# Shaping an antibody against a Shewanella DUF5666 protein

A lone histidine stands out in a site crowded with glutamates and aspartates. It belongs to the target, a DUF5666 domain-containing protein from an unclassified Shewanella.

Target sequence: MKKLIKNTAIIITSSLIYLSSSAIAAEIEGVISSVDNQQQTIEIHNTKLLVDNRTRIENSRMNFSDLRPGMYVEVDYIYLNNKLVATEIDLDD

Starting antibody Fv: VH: EVKLVESGGGLVKPGGSLKLSCTASGIFISEIIMSWVRQIPEKRLEWVASISGDGSTSYPDSVKGRFTISRDNVRNILYLQMSSLRSEDTALYYCARRGRNGYWGQGTLVTVSS VL: DIVMTQAAFSNPVTLGTSASISCRSTKSVLSSYGIYFLYWYLQKPGQSPQLLIYQLSNRASGVPDRFSSSGSGTDFTLRISRVEAEDVGVYYCAQSHEGRWTFGGGTKLEIK

Predicted starting complex, target first:
Amino acid sequence: MKKLIKNTAIIITSSLIYLSSSAIAAEIEGVISSVDNQQQTIEIHNTKLLVDNRTRIENSRMNFSDLRPGMYVEVDYIYLNNKLVATEIDLDD
Amino acid sequence: EVKLVESGGGLVKPGGSLKLSCTASGIFISEIIMSWVRQIPEKRLEWVASISGDGSTSYPDSVKGRFTISRDNVRNILYLQMSSLRSEDTALYYCARRGRNGYWGQGTLVTVSS
Amino acid sequence: DIVMTQAAFSNPVTLGTSASISCRSTKSVLSSYGIYFLYWYLQKPGQSPQLLIYQLSNRASGVPDRFSSSGSGTDFTLRISRVEAEDVGVYYCAQSHEGRWTFGGGTKLEIK
């Protein structure tokens, strides 16, 4: 049980822990090229990122509806359910 | 854990050239802004170059035309090519990330002296 | 470029008391979105700078809540409550408004 629990950190939470256990910070920074309101995604450098209810935008001072193409942003993200999901978005200059 | 390790510093004569490297691990530099910042030990910090994810570069007037920032996204290495070096370019050169995730390397010393 | 100005030394403080470090900019660092692109860094002896505060008042990850920062216009203050010996070092304010970093000259925190 104990040995299986240590090894199953990869098995039980494969999508989230696999991304976190790679020891790579998943960060992207750039200009928002497009915003898809129906899918709730933003695109930066041809990378689409899902923005969901848990994403902190400007430390929870902004919502998805405030995001526009042309904004320069710094984004932390994770890989979850075969999608890239933004966890934190901050406006930058 | 993110680590930034600078190398390539040394002694160079005025008018000379030097190329600095910053090896990054724990983060991919291809999608973020990376910068070089210099410091005379425990004195003023001065930004000298940035490169963004799209490859755009920027420099202050003090080094524009003499310094060139570049990167190798496959090897995850940031470079600073310095040319026409002057005594006032003598400093500890840091590889750094600005903003909320503010990572800094340990620096590599460049000494420009006759 | 925007010039950032700091006094070279703080008033000496006794361990466990509060310290304040001031920073002034020659121009506003407020973005059109209402966000101050103002940062505080600590450089401990023999170490590289480390981020304390981003965007005026947000603490970086792992920074204790005894560090706080405030300001408006062109005047900014870092406050350290209950100063500890490990807080010794040089504190730099910085701005990155419009993508161009500039740093203050640094303020050395003095104990006793």
């Amino acid at each position: 049980m104990k040995k299986l629990i240590k090894n199953t950190a990869i098995i039980i939470t494969s999508s989230l822990i696999y991304l976190s256990s790679s020891a790579i910070a998943a960060e992207i920074e750039g200009v928002i090229s497009s915003v898809d309101n129906q899918q709730q995604t933003i695109e930066i450098h041809n990378t689409k990122l899902l923005v969901d209810n848990r994403t902190r935008i400007e430390n929870s001072r902004m919502n998805f509806s405030d995001l526009r193409p042309g904004m320069y942003v710094e984004v932390d993200y994770i890989y979850l359910n075969n999608k890239l999901v933004a966890t934190e978005i901050d406006l930058d200059d | 854990e993110v680590k930034l390790v600078e190398s390539g510093g040394g002694l160079v004569k005025p008018g000379g050239s030097l190329k600095l490297s910053c090896t990054a691990s724990g983060i991919f530099i291809s999608e973020i802004i990376m910068s070089w910042v210099r410091q005379i030990p425990e004195k003023r910090l001065e930004w000298v170059a940035s490169i963004s994810g799209d490859g755009s570069t920027s420099y202050p007037d003090s080094v524009k035309g003499r310094f060139t920032i570049s990167r190798d996204n496959v090897r995850n290495i940031l470079y600073l090519q310095m040319s026409s070096l002057r005594s006032e370019d003598t400093a500890l050169y840091y590889c750094a990330r600005r903003g909320r995730n503010g990572y800094w390397g340990q620096g590599t010393l460049v000494t420009v002296s006759s | 470029d925007i010039v950032m100005t700091q006094a070279a030394f703080s008033n000496p403080v006794t361990l466990g008391t509060s310290a304040s470090i001031s920073c002034r900019s020659t121009k506003s660092v407020l973005s059109s979105y209402g966000i101050y692109f103002l940062y505080w860094y600590l450089q401990k002896p023999g170490q590289s700078p480390q981020l304390l505060i981003y965007q005026l008042s947000n603490r970086a990850s792992g920074v204790p809540d005894r560090f706080s920062s405030s300001g408006s216009g062109t005047d900014f203050t870092l406050r350290i409550s209950r100063v500890e010996a490990e807080d010794v070092g040089v504190y730099y304010c910085a701005q990155s408004h419009e993508g161009r970093w500039t740093f203050g000259g640094g303020t050395k925190l003095e104990i006793k």

Every structure and effect on binding here is a computed prediction, not a measurement. Binder residues carry HC or LC for heavy or light chain and are numbered sequentially along each; unprefixed residues are the target's. Each variant is compared with its parent, the best design so far.

## HC Arg100 to His and LC Ile35 to His

HC Arg100 forms salt bridges with Asp76 and Asp90, while LC Ile35 rests against Glu58 and Leu91. Is histidine at both positions bad news for binding?

No, the prediction is neutral, and the parent stays. HC His100 hydrogen-bonds to both aspartates and LC His35 to Glu58, so polar contacts may compensate for the lost salt bridges.

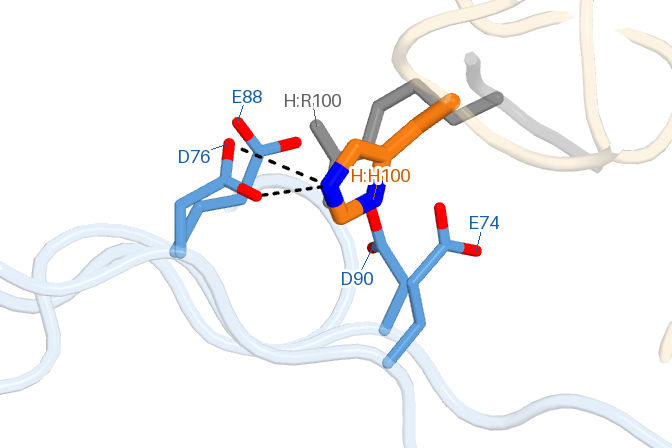
HC Arg100 to His, with the old side chain gray, the new one orange, and target Glu74, Asp76, Glu88 and Asp90 blue. Dashes in these pictures mark polar contacts in a single prediction; some don't hold up in repeat predictions, and the text doesn't count them.

## HC Ile33 to Gly

HC Ile33 lies against Glu29 and bonds to it through the backbone. Is glycine expected to increase affinity?

Yes, an increase is expected, and the change is kept. The backbone bond survives, HC Ser52 meets Tyr72, and the HC Gly53 backbone bonds to His45 and Tyr72. Removing bulk probably lets the neighboring loop approach.

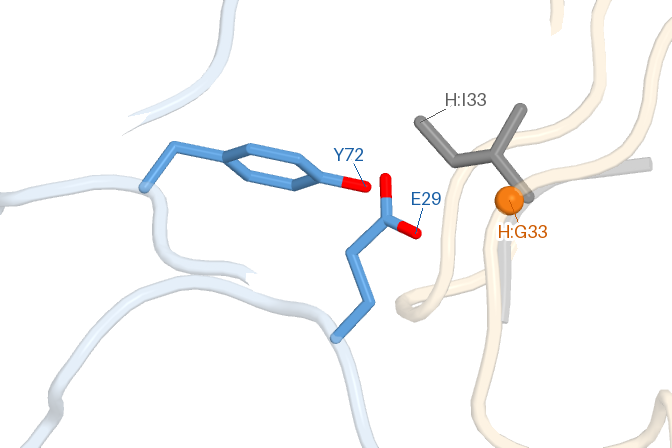
HC Ile33 to Gly, with Glu29 and Tyr72.

## HC Ile27 to Lys and HC Arg100 to Lys

HC Ile27 touches Glu27, and HC Arg100 pairs with Asp76 and Asp90. Is it true that lysine at both would impair recognition?

True, predicted recognition is badly impaired. HC Lys27 pairs with Glu27 and HC Lys100 with Glu88 and Asp90, but the Asp76 bridge and the HC Gly26 bond to Ala25 disappear. Matching charges seems insufficient, though either change could be responsible.

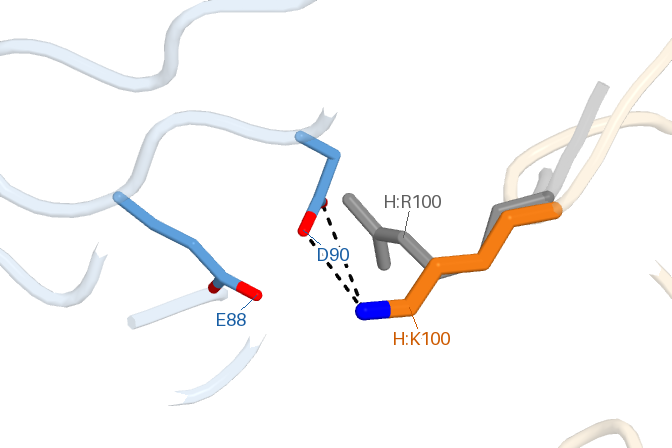
HC Arg100 to Lys, with Glu88 and Asp90 and the old binder overlaid on the new pose.

## LC Asn58 to Asp

LC Asn58, in the second light-chain loop, hydrogen-bonds to Asn59. How does aspartate affect binding strength?

Predicted strength increases, making this the parent. LC Asp58 keeps that bond and adds a salt bridge to Arg61, which LC Gln55 now also reaches. Pairing with this rare positive charge apparently outweighs repulsion from the target's nearby Glu58.

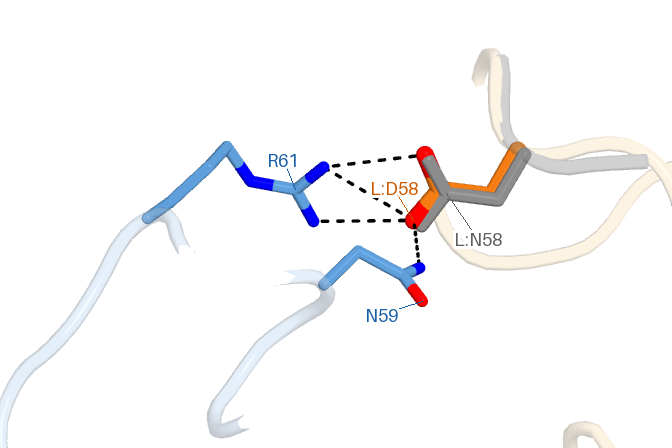
LC Asn58 to Asp, with Asn59 and Arg61.

## HC Glu31 to Phe and LC Glu98 to Gly

HC Glu31 touches Ile28 and bonds to His45 and the Glu29 backbone; the LC Glu98 backbone bonds to Asp93. Are phenylalanine and glycine, respectively, bad news?

No, good news: predicted binding rises, and both carry forward. HC Phe31 lies against Ile28 and His45 with its backbone bond intact, while LC Gly98 only grazes Asp93. Ring packing, less negative charge facing an acidic target, or both may help.

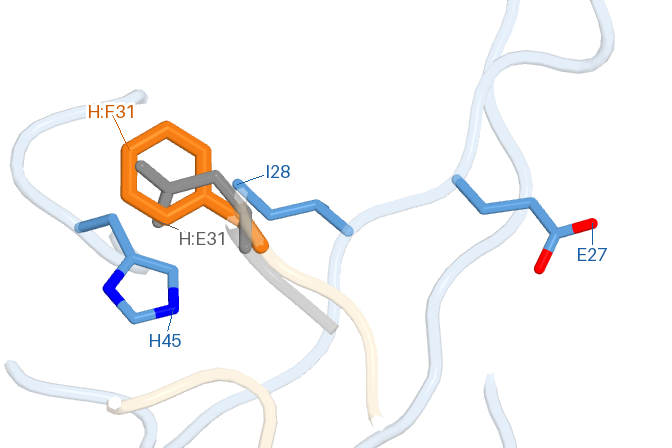
HC Glu31 to Phe, with Glu27, Ile28 and His45.

## HC Arg98 to Ile

HC Arg98, in the third heavy-chain loop, forms a salt bridge with Asp92. Is isoleucine expected to raise affinity?

No, a large decrease is expected. HC Ile98 finds no lasting contact, and new bridges from HC Arg100 do not compensate. The target's acidic tail appears to need its own positive partner.

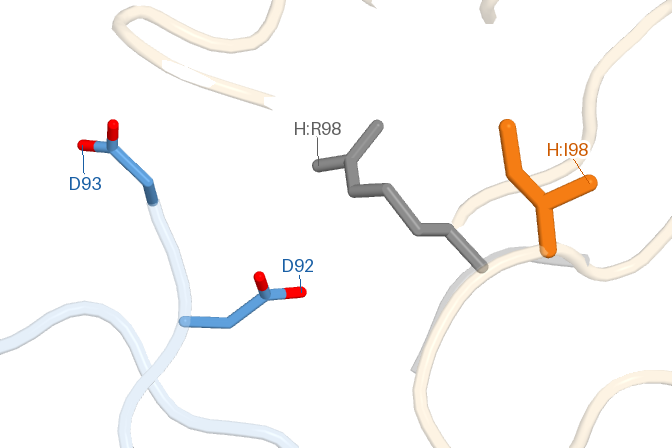
HC Arg98 to Ile, with Asp92 and Asp93.

## HC Gly33 to Ala and HC Tyr103 to Arg

The HC Gly33 backbone bonds to Glu29, and HC Tyr103 bonds to Glu27. Would alanine and arginine in their places impair recognition?

No, predicted recognition holds steady, and the parent is retained. HC Ala33 keeps the backbone bond, while HC Arg103 has no stable partner. A methyl group seems to fit, and the tyrosine's bond looks dispensable in this pairing.

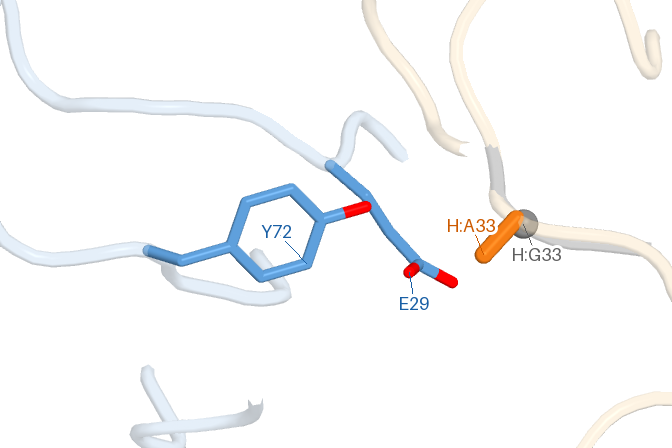
HC Gly33 to Ala, with Glu29 and Tyr72.

## HC Gly53 to Glu and HC Asn101 to Gln

The HC Gly53 backbone bonds to His45 and Tyr72; HC Asn101 bonds to Glu27, Glu74 and Asp76. What do glutamate and glutamine, respectively, do to binding strength?

Computed strength decreases. HC Glu53 bonds to His45 but sits against Glu29, and HC Gln101 loses the Glu27 hydrogen bond. Charge repulsion or an overlong amide side chain could each explain the decline.

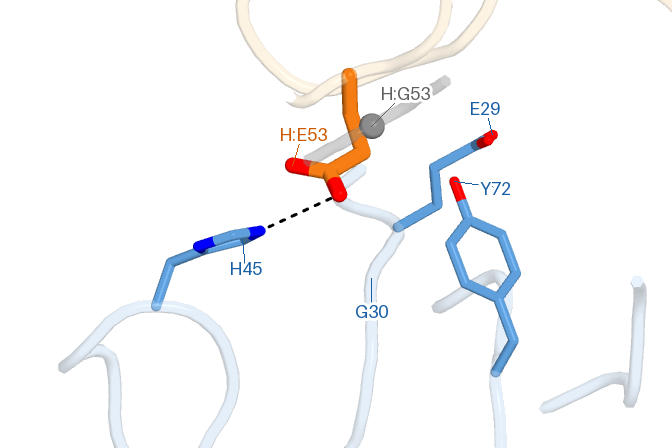
HC Gly53 to Glu, with Glu29, Gly30, His45 and Tyr72.

## HC Ser52 to Tyr

HC Ser52, in the second heavy-chain loop, now only brushes Tyr72. Is tyrosine here bad news?

Yes, predicted binding suffers. The ring merely skims Glu29 and Tyr72, while HC Gly53 loses its bonds to His45 and Tyr72. The added bulk probably displaces the loop without supplying a useful contact in exchange.

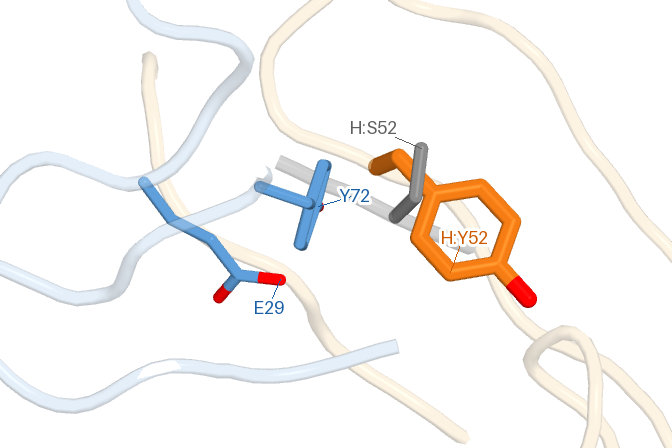
HC Ser52 to Tyr, with Glu29 and Tyr72.

## HC Ile27 to Phe

HC Ile27 nestles against Ala25 and Glu27. Should phenylalanine increase affinity?

No, a decrease is expected. The ring makes no steady contact, and its neighbors HC Gly26, HC Phe28 and HC Ile32 release Ala25, Ile24 and Ile28, respectively. Shape seems to matter more than hydrophobicity alone in seating this first heavy-chain loop.

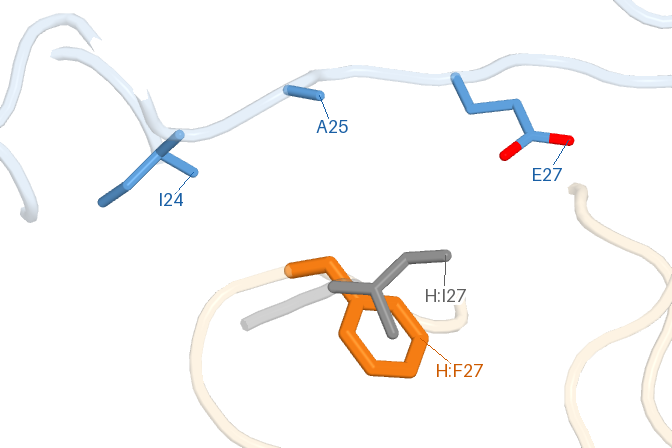
HC Ile27 to Phe, with Ile24, Ala25 and Glu27.

## HC Gly33 to His

HC Gly33 meets Glu29 through a backbone hydrogen bond. Is it true that histidine would impair recognition?

True, and the predicted loss is large. That bond persists, but HC Gly53 loses its bond to His45 and HC Arg97 its packing against Glu74. Like isoleucine, histidine is probably too big for a space that accommodates glycine or alanine.

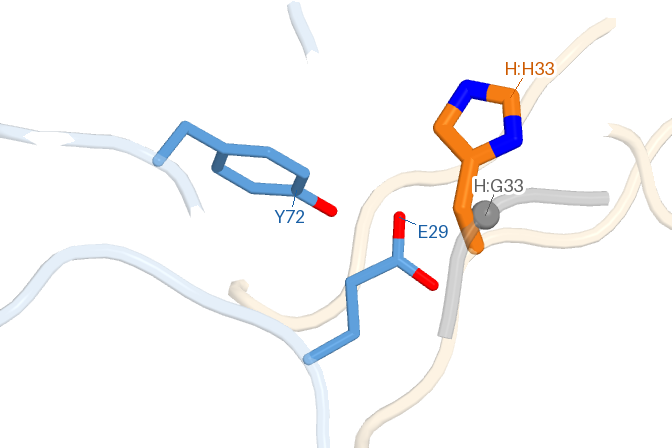
HC Gly33 to His, with Glu29 and Tyr72.

## HC Arg98 to Met and LC His97 to Arg

HC Arg98 pairs with Asp92, while LC His97 hardly reaches Asp93. How do methionine and arginine, respectively, affect binding strength?

Modelled strength falls sharply. HC Met98 holds no steady contact, and LC Arg97 remains marginal at Asp93. The earlier isoleucine result points to the lost salt bridge, which a positive charge on another loop apparently cannot replace.

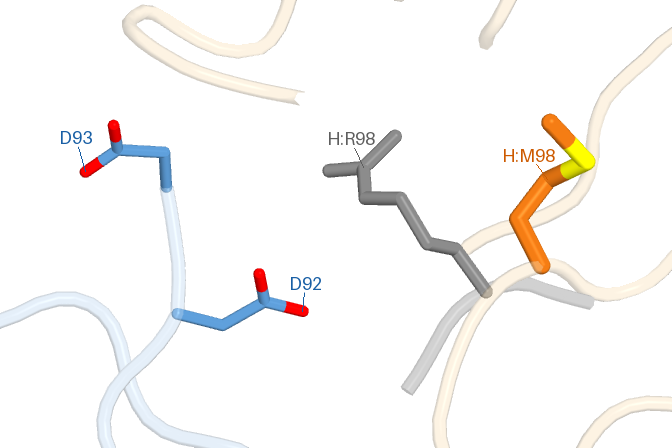
HC Arg98 to Met, with Asp92 and Asp93.

## HC Gly26 to Thr and HC Gly53 to Arg

Both glycines make backbone bonds, HC Gly26 to Ala25 and HC Gly53 to His45 and Tyr72. Are threonine and arginine in their places bad news?

Yes, predicted binding suffers greatly. HC Arg53 contacts Ile28, Glu29 and His45, but HC Thr26 disengages, and HC Ile27 and HC Phe28 lose their packing. Either added side chain might unseat the first heavy-chain loop.

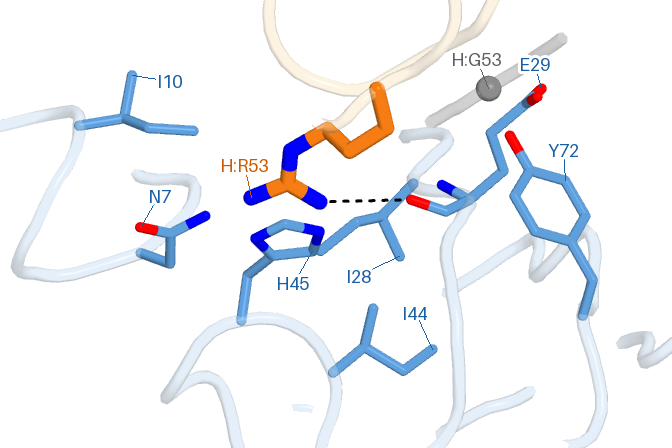
HC Gly53 to Arg, with target residues including Ile28, Glu29, His45 and Tyr72.

## HC Arg100 to Ser and HC Tyr103 to Leu

In this parent, HC Arg100 pairs with Glu88 and Asp90 and bonds to Asn59; HC Tyr103 bonds to Glu27. Are serine and leucine, respectively, expected to raise affinity?

No, a steep drop is expected. HC Ser100 hydrogen-bonds to Glu74 and Asp90 but cannot form salt bridges, and HC Leu103 finds no partner. Since losing the tyrosine was tolerated earlier, the missing arginine is the likelier cause.

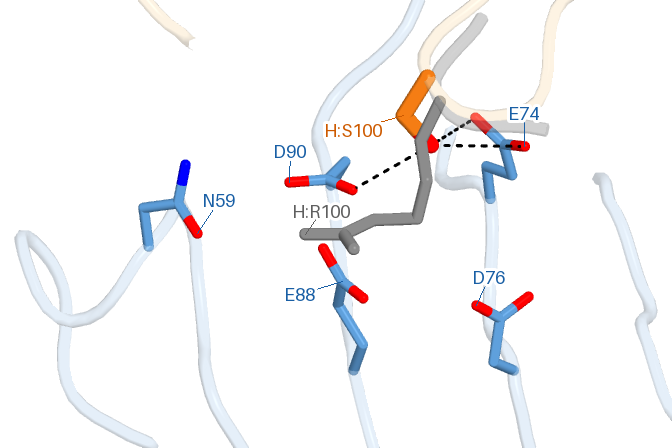
HC Arg100 to Ser, with Asn59, Glu74, Asp76, Glu88 and Asp90.

## HC Arg100 to Ile and LC Tyr33 to Asn

HC Arg100 engages Asn59, Glu88 and Asp90, while LC Tyr33 covers Met71 and Leu91 and bonds to the Tyr72 backbone. Would isoleucine and asparagine in their places impair recognition?

Yes, severely, according to the prediction. HC Ile100 puts a nonpolar group among Glu74, Glu88 and Asp90, and LC Asn33 retains only Leu91. Unpaired charges and lost aromatic packing may both contribute.

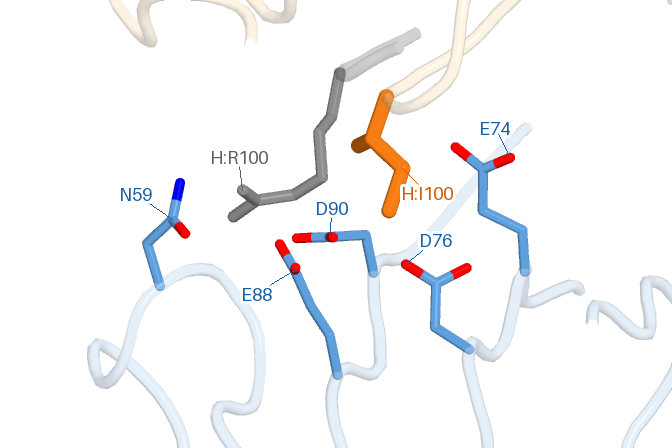
HC Arg100 to Ile, with Asn59, Glu74, Asp76, Glu88 and Asp90.

## HC Asn101 to Pro

HC Asn101 hydrogen-bonds to Glu27, Glu74 and Asp76 on the target's strands. What is the impact of proline on binding strength?

Predicted strength drops markedly. HC Pro101 only grazes Glu27. Proline cannot donate hydrogen bonds and restricts the backbone, so it probably both breaks the polar network and distorts the loop.

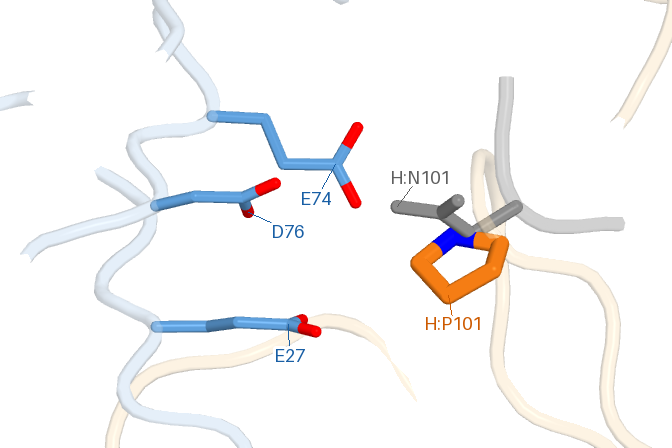
HC Asn101 to Pro, with Glu27, Glu74 and Asp76.

## HC Asp54 to Tyr

HC Asp54, in the second heavy-chain loop, leans on His45. Is tyrosine here bad news?

No, predicted binding rises, and the change is kept. HC Tyr54 lies against Gly30 and His45 and bonds to the Val31 backbone, while HC Arg100 regains Asp76. HC Gly53 loses its backbone bonds, but the new contacts and the removal of a negative charge plausibly outweigh that cost.

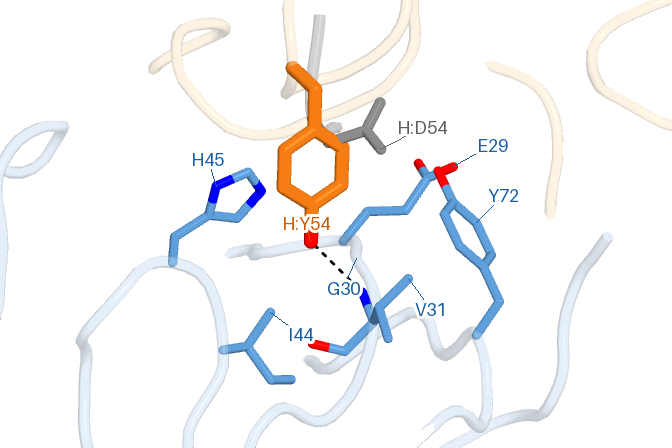
HC Asp54 to Tyr, with target residues including Gly30, Val31 and His45.

## The resulting design

The best design combines HC Glu31 to Phe, HC Ile33 to Gly, HC Asp54 to Tyr, LC Asn58 to Asp and LC Glu98 to Gly. It is predicted to bind far better than the starting antibody, with a confidently modelled interface.

Final sequence: VH: EVKLVESGGGLVKPGGSLKLSCTASGIFISFIGMSWVRQIPEKRLEWVASISGYGSTSYPDSVKGRFTISRDNVRNILYLQMSSLRSEDTALYYCARRGRNGYWGQGTLVTVSS VL: DIVMTQAAFSNPVTLGTSASISCRSTKSVLSSYGIYFLYWYLQKPGQSPQLLIYQLSDRASGVPDRFSSSGSGTDFTLRISRVEAEDVGVYYCAQSHGGRWTFGGGTKLEIK

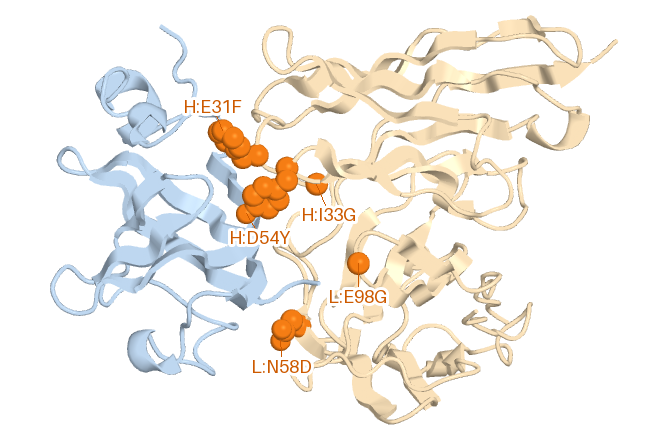
The final complex, with the target pale blue, the binder pale orange and side chains that differ from the start as orange spheres.

## What this target wants from a binder

The predictions favor a third heavy-chain loop rich in positive charge and hydrogen-bond donors. HC Arg98 pairs with the acidic tail, and HC Asn101 bonds to Glu27 and Asp76. HC Arg97, never varied, bridges Glu27, Glu29 and Glu74. HC Arg100 spans Asp76, Glu88 and Asp90; among its replacements, all made alongside another change, only the histidine variant holds level.

Around this center, they favor aromatic rings near His45 at HC 31 and HC 54, although the first is supported only together with LC Gly98. They also favor a tiny residue at HC 33, isoleucine at HC 27 and aspartate at LC 58, facing Arg61. LC Tyr33, LC Ile35 and LC Phe37 supply nonpolar cover for Leu91.

The predictions argue against bulk at HC 33 or HC 52, phenylalanine at HC 27, nonpolar residues at HC 98 and proline at HC 101. Paired changes also suggest leaving HC Gly26 and HC Gly53 alone. Even on so acidic a surface, no variant that introduces a positive residue improves predicted binding, so placement appears to count for more than total charge.